Interviewer: What is the target, and where does the binder sit on it?

Designer: It is the bacterial hydrogenase maturation factor HypA. A 65-residue minibinder pairs its first strand with a target strand and leans against the neighbouring helix.

Interviewer: The target sequence is: MHEISLIESVVALVEDERRKQDFSRVRMIRLRLGALGHAEPEALRFCFDAVTRGTIAEGARLDIDIVLGEGWCSSCSRTVPLEERFAACPICGNAPVQMTAGDELRVAEMEVE

The starting binder is: QNKYIFIFIDDGIQGIRLSDGREVIIKDPEFEYKLKNGLLSPEEIEEYKKKMREKFEERKKELLQ

Here is the predicted structure of the unmutated complex.
């Protein structure tokens, strides 16, 4: 269910871009998958094959890049690594650290024709 | 047939590269350096992205007329 909804959002983005750019086929989509998110790469691949059937993205290569967690620590004025959603800053121990990467699925790029 | 690659930077398209070699890619070395080294607050990142998106849309119009 979660992965299906994520892939449906990807396909919606593709269709929105199709209306803007007037392309007819997607050859490749690269996703960035946050390591702190709850989606699994293998489930995403399965959902991608199912959801794209009959669309202009059918048969496209799906590349998935894992993005590690990061957050902004205002006390340190630095982006710091995060291993968990609610971890304190590993440098100064302050919380809250504002998560800035690693919790979302995003389309990084696509190749079209 | 034209073929092209969209390059997204987090929140949208930041570049187009066509198979014939034409491209619009907005690069900002200062932003890239600061981002890589964790020196930008979330607010600063959003301001850079906004500027880059505006430049990209302007240049894309010129390329795709």
């Amino acid at each position: 269910m979660h992965e299906i909804s994520l892939i449906e959002s990807v396909v919606a983005l593709v269709e929105d871009e199709r209306r803007k750019q007037d392309f007819s086929r997607v050859r490749m989509i690269r996703l960035r998958l946050g390591a702190l998110g709850h989606a699994e790469p293998e489930a995403l691949r399965f959902c991608f094959d199912a959801v794209t059937r009959g669309t202009i993205a059918e048969g496209a290569r799906l590349d998935i890049d894992i993005v590690l967690g990061e957050g902004w620590c205002s006390s340190c004025s630095r982006t710091v690594p995060l291993e968990e959603r609610f971890a304190a800053c590993p440098i100064c121990g302050n919380a809250p650290v504002q998560m800035t990467a690693g919790d979302e699925l995003r389309v990084a790029e696509m190749e079209v024709e | 047939q034209n073929k092209y690659i969209f390059i997204f930077i987090d929140d949208g398209i930041q570049g187009i590269r066509l198979s014939d070699g034409r491209e619009v890619i907005i690069k900002d070395p200062e932003f890239e350096y600061k981002l890589k080294n964790g020196l930008l607050s979330p607010e600063e990142i959003e301001e850079y992205k906004k500027k880059m998106r505006e430049k990209f849309e302007e240049r894309k119009k010129e390329l795709l007329q």

What is the evidence, and what holds them together?

Designer: All structures and binding outcomes here are computational estimates, not measurements. Binder F6 and F8 form backbone hydrogen bonds with target M110 and A108, respectively. F6 nestles among target Q21, F23, M110 and V112, while F8 covers target L13 and V107 through M110.

Interviewer: How does F6T/G38Y change binding?

Designer: It is predicted to erode binding. The binder trades its F6 ring for a small polar group and adds bulk at loop residue G38, whose backbone bonded to target T79. No reliable pose emerges, and neither mutation can be singled out.

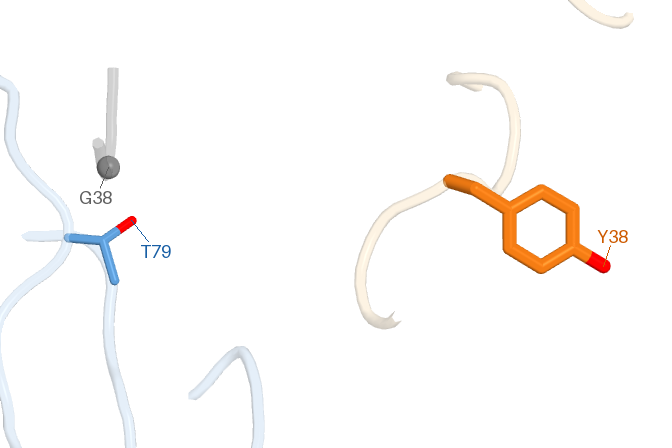
G38Y is overlaid on the earlier pose near target T79, with the old residue gray, the new orange and the target blue. The close-ups each come from a single predicted structure, whose polar contacts are dashed; some don't hold up in repeat predictions, and the text doesn't count them.

Interviewer: How would you categorise F6V/N37E?

Designer: Affinity-neutral in the prediction, so the starting design stays. Valine keeps binder position 6 hydrophobic, and N37, in the binder's first helix, only grazed target R78. The variant's pose is uncertain, so contacts cannot explain the tolerance.

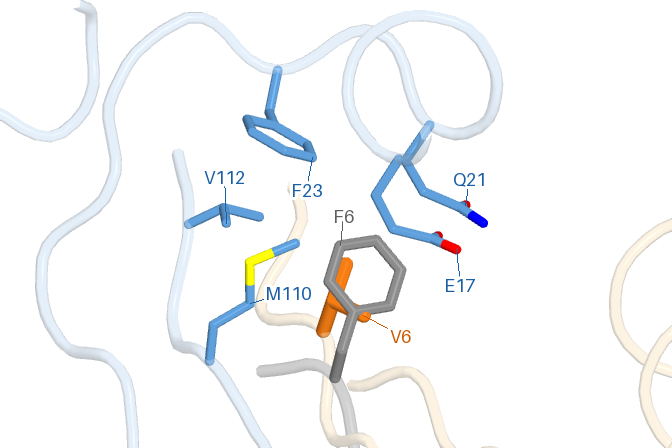
F6V is shown with target E17, Q21, F23, M110 and V112.

Interviewer: Should I expect F6Y/K60V to leave binding intact?

Designer: Expect a change for the worse. The binder's F6 ring gains a hydroxyl, while K60, which brushed target Q21 from the second helix, becomes a poorer helix former. Either might hurt, but there is no dependable pose to consult.

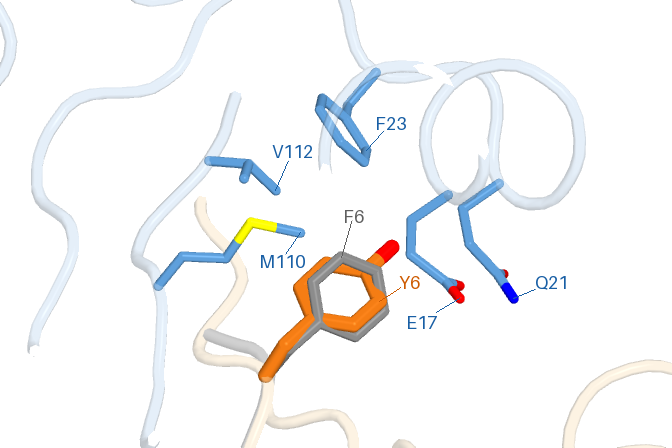
F6Y appears among target E17, Q21, F23, M110 and V112.

Interviewer: Is binding impaired by G12I/F56Y?

Designer: Not at all; predicted binding is greatly enhanced, making this the best design so far. Binder F56 had no steady target contact, whereas Y56 rests against target Q21 and hydrogen-bonds to it, as its new hydroxyl allows. Position 12, in the binder's second strand, makes no lasting contact either way.

The pose also shifts: the binder gives up contacts with target W72 and T79 and gains others with L13, D22 and R27. The Q21 bond plausibly helps, but I12 could contribute indirectly.

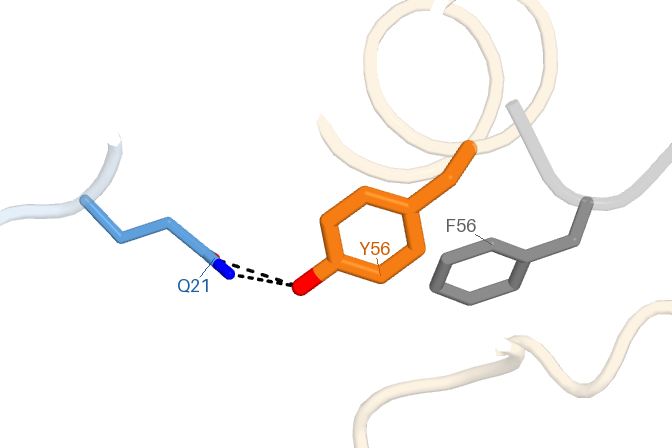
F56Y is shown beside target Q21.

Interviewer: On that background, what does K3R/D11N do?

Designer: It boosts modelled binding, and both loop mutations carry forward. Binder R3 adds a salt bridge to target E113, though it remains near positive R27. Binder N11 loses aspartate's salt bridge to target R106, but still touches L13 and R106 and bonds to the V107 backbone. Their separate contributions are unknown.

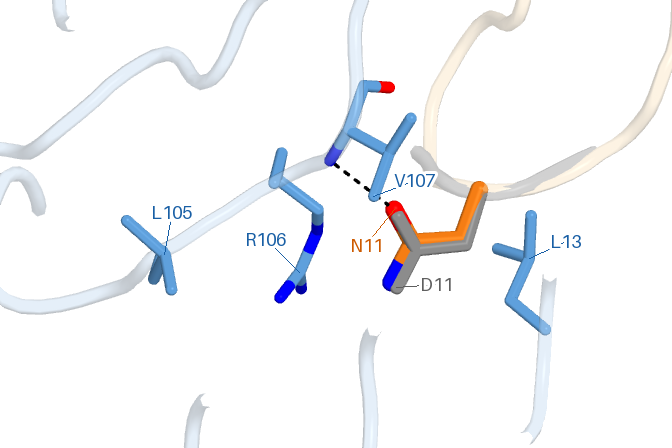
D11N appears with target L13, L105, R106 and V107.

Interviewer: Which category fits I5V/F6W?

Designer: Strongly affinity-reducing, by prediction. Binder I5 lay against target E109 and E111, and F6 now sits among target E17, Q21, F23, M110 and V112 in the best design so far. Valine may lose packing and tryptophan may crowd the site, but the variant has no trustworthy pose.

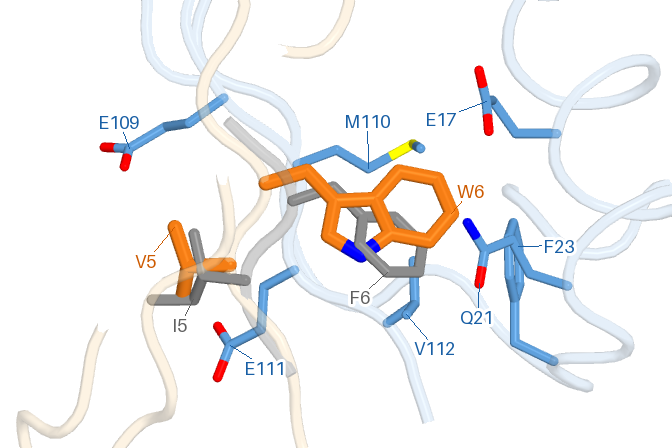
I5V/F6W is shown with target E17, Q21, F23 and E109 through V112.

Interviewer: Would F8L/R17G preserve binding or change it?

Designer: Change it, much for the worse, the prediction says. Binder L8 keeps the strand pairing but no longer reaches target L13 or M110. G17 removes the second strand's salt bridge to target E109, and binder N11 and K36 lose contacts too. Lost packing, lost charge pairing and a floppier strand could all contribute.

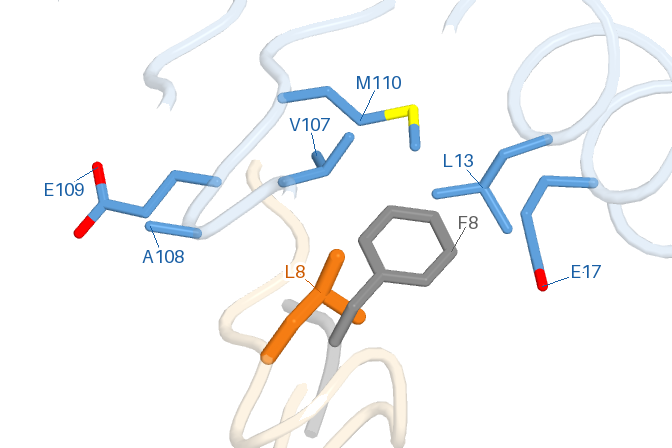
F8L appears with target L13, E17 and V107 through M110.

Interviewer: Does F8Y impair binding?

Designer: No, predicted binding is preserved. Binder Y8 retains the ring's contacts with target L13, V107, A108 and M110 and adds a hydrogen bond to E17. That bond may only repay the cost of taking the hydroxyl out of water. F8 stays.

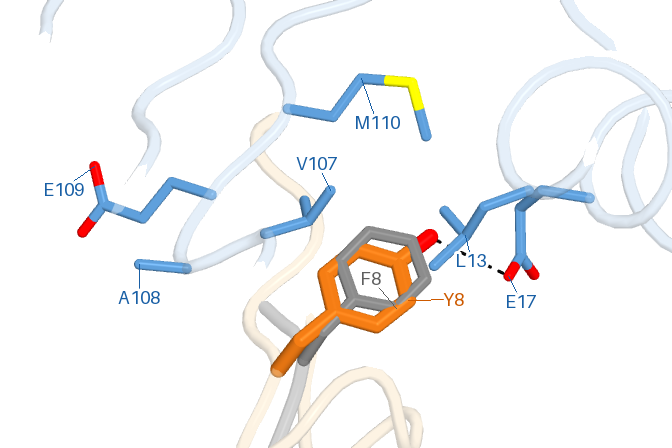
F8Y is shown with target L13, E17 and V107 through M110.

Interviewer: Briefly, how does D10N affect binding?

Designer: It boosts computed binding and joins the best design so far. This binder loop residue swaps a salt bridge with target R106 for a hydrogen bond. The contacts alone don't explain the gain; perhaps a neutral amide is cheaper to shield from water than a carboxylate.

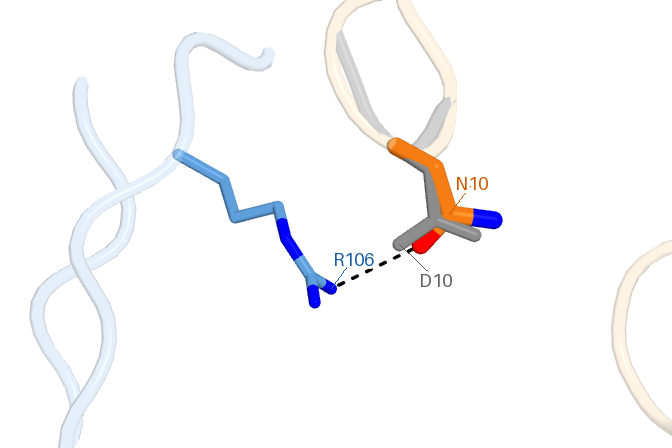
D10N appears beside target R106.

Interviewer: How do you classify F6L/N10K?

Designer: As affinity-reducing in the model. Binder L6 keeps its backbone bond but loses touch with target E17 and F23. Binder K10 replaces the hydrogen bond to target R106 with a close approach between positive charges. Both are plausible costs.

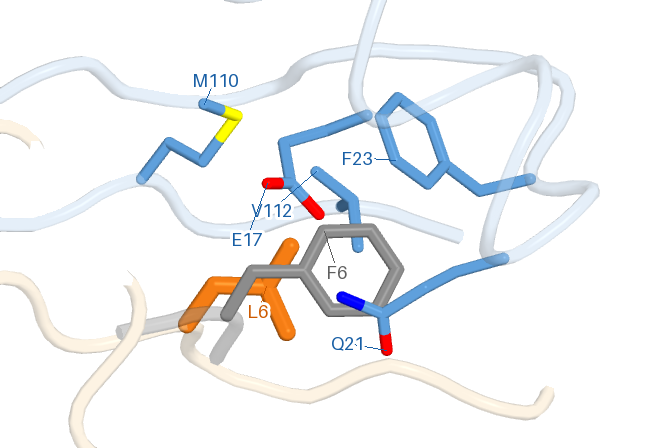
F6L is shown with target E17, Q21, F23, M110 and V112.

Interviewer: Should binding stay the same with Y56P?

Designer: No, expect it to become far worse. The binder loses the tyrosine that engaged target Q21, and proline probably distorts its second helix, since it cannot donate a backbone hydrogen bond. No convincing pose results.

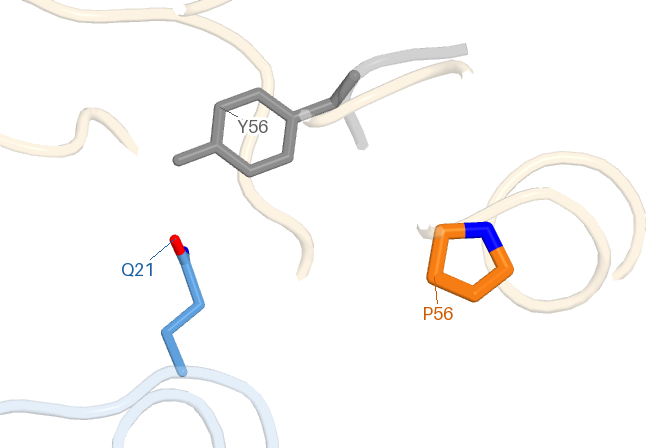
Y56P is laid onto the earlier pose beside target Q21.

Interviewer: Is binding harmed by Y4L?

Designer: No, it is predicted to hold. Binder L4 loses tyrosine's packing against target V112 but keeps the backbone hydrogen bond to it. This end of the strand seems to depend little on the ring. Y4 is retained.

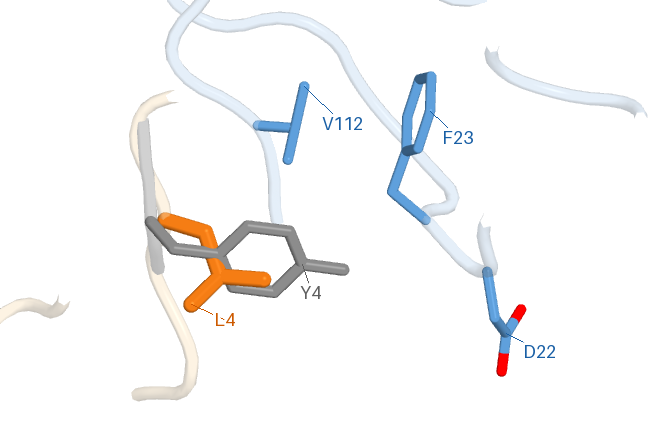
Y4L appears with target D22, F23 and V112.

Interviewer: What happens with F6Q/F8M?

Designer: Predicted binding erodes sharply. The binder rings covering target L13, F23, V107 and M110 give way to flexible side chains, one of them polar. Poorer hydrophobic packing is a reasonable inference, though the new pose is unresolved.

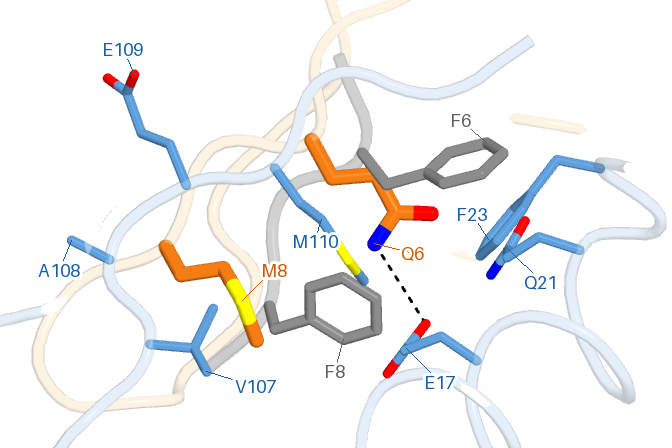
F6Q/F8M is shown with target E17, Q21, F23 and V107 through M110.

Interviewer: Where does I13A/R53E fall?

Designer: It is computed to be strongly affinity-reducing. In the binder's second helix, R53 formed a salt bridge with target E17 despite nearby K20; E53 pairs with K20 instead. Binder A13, in the second strand, rests on target E17, which isoleucine only skimmed. Meanwhile, binder Y56 loses its bond to target Q21, and binder F8 leaves target L13. A local charge match apparently cannot offset the wider losses.

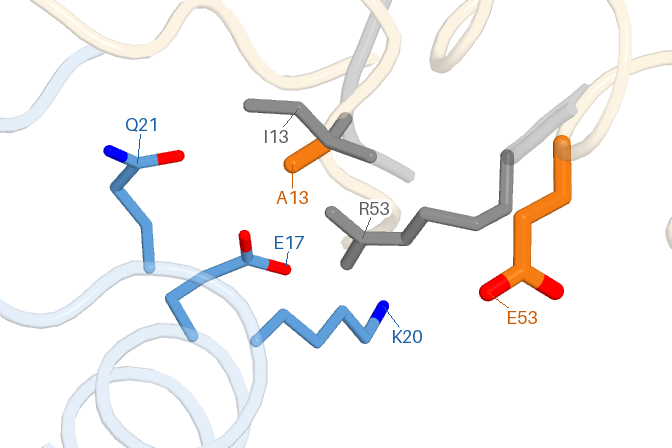
I13A/R53E appears with target E17, K20 and Q21.

Interviewer: Would you expect R3D/Y56K to alter binding?

Designer: Yes, I expect a large loss. Binder D3 could suit target R27, but cannot keep arginine's salt bridge to target E113. Binder K56 lacks the ring that lay against target Q21. Without a credible pose, the cause stays open.

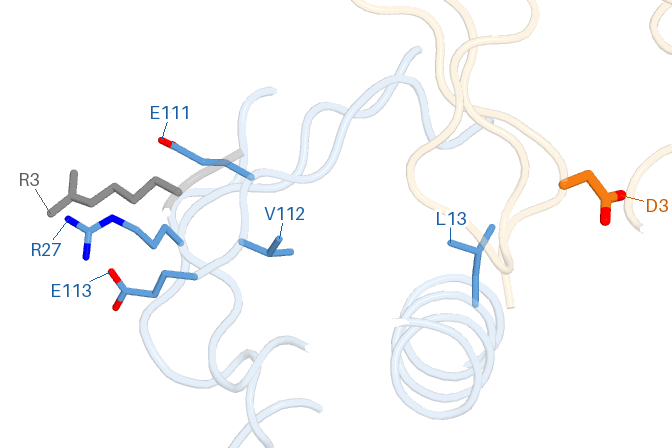
R3D is overlaid on the earlier pose with target R27 and E111 through E113.

Interviewer: Is binding impaired by K60G?

Designer: Yes, severely, in the prediction. Binder K60 hydrogen-bonds to target Q21 in the best design so far, and glycine makes no stable contact. Glycine may also loosen the binder helix carrying R53 and Y56.

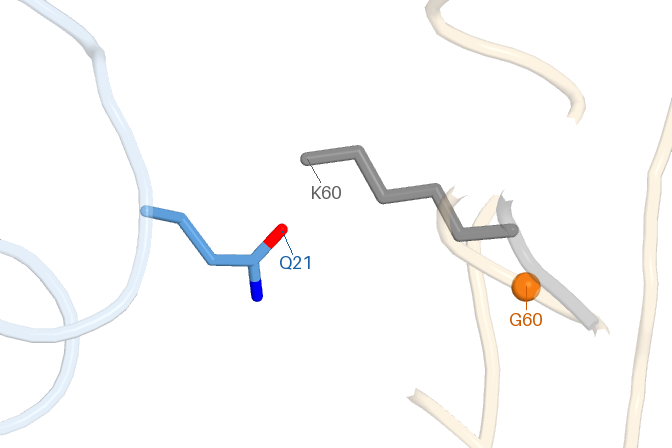
K60G is shown beside target Q21.

Interviewer: How does N11W change binding?

Designer: It weakens modelled binding. Binder W11 spreads onto target S9, V10 and L105, and its hydrogen bond goes to the backbone of L105 instead of V107. Target E17 also trades contact with binder F6 for F8. The extra surface seems not to make up for asparagine's particular fit.

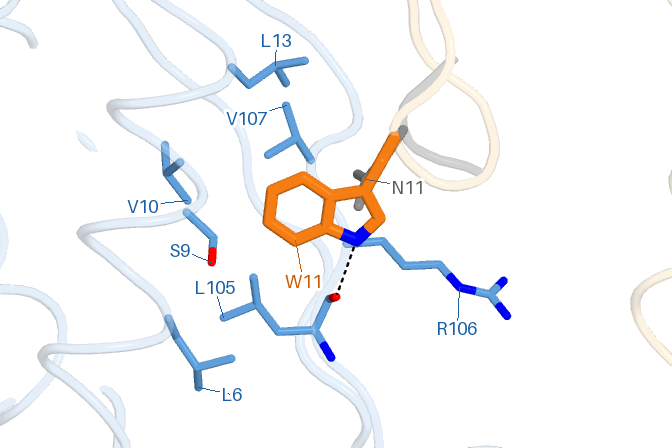
N11W appears with target L6, S9, V10, L13 and L105 through V107.

Interviewer: How would you categorise F8K/E57F?

Designer: Strongly affinity-reducing, as computed. Binder K8 keeps the backbone bond to target A108 but none of the ring's packing, suggesting that charge suits this hydrophobic patch poorly. Binder helix position 57 only grazes the target before and after. The pose shifts, and binder N10 and N11 lose their hydrogen bonds.

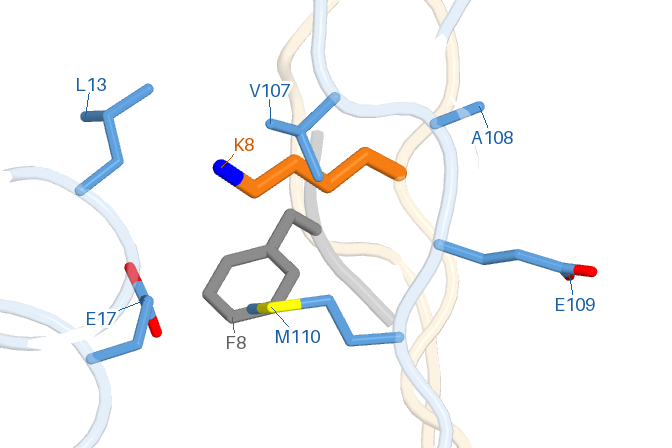
F8K is shown with target L13, E17 and V107 through M110.

Interviewer: Should I expect N11Y to leave binding intact?

Designer: No, predicted binding gets far worse. Binder Y11 touches target L13 and V107 but loses the V107 backbone bond and the R106 contact. Binder F8 also stops packing against target A108. As with tryptophan, a bulky ring seems a poor substitute for the small amide.

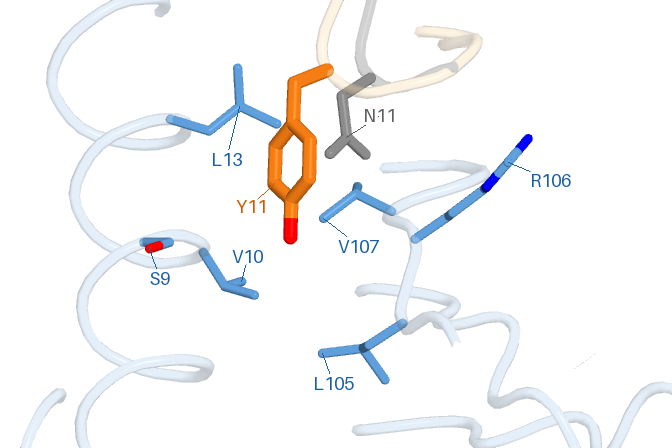
N11Y appears with target S9, V10, L13 and L105 through V107.

Interviewer: Which design comes out best overall?

Designer: The one carrying K3R/D10N/D11N/G12I/F56Y, which is predicted to bind far better than the start, with a confidently modelled interface.

Its sequence is: QNRYIFIFINNIIQGIRLSDGREVIIKDPEFEYKLKNGLLSPEEIEEYKKKMREKYEERKKELLQ

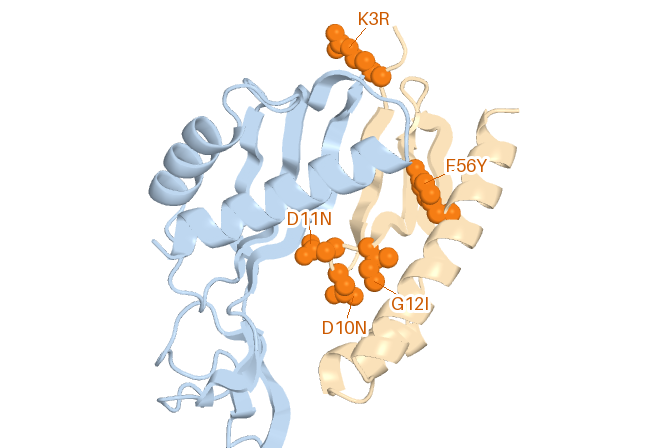
The final complex shows the target in pale blue and the binder in pale orange, with side chains that differ from the start as orange spheres.

Interviewer: What does this target want from a binder?

Designer: The predictions favor a strand paired with target A108, M110 and V112, with hydrophobic side chains covering the adjoining patch. Binder position 8 does best with phenylalanine or tyrosine. Phenylalanine is the safest choice at 6, although that position never changes alone and a valine variant holds level with an uncertain pose. Position 4 tolerates leucine.

Around that strand, they favor asparagines at binder positions 10 and 11, bonding to target R106 and the V107 backbone, and an intact helix presenting Y56 and K60 to target Q21. Binder R3, R17 and R53 pair with target E113, E109 and E17, respectively, though their value, like that of binder I12, is never isolated.

They disfavor bulky rings at binder position 11, proline at 56 and glycine at 60. Less certainly, because the evidence comes from paired mutations, they also argue against polar or larger residues at 6, non-aromatic residues at 8 and a positive charge facing target R106.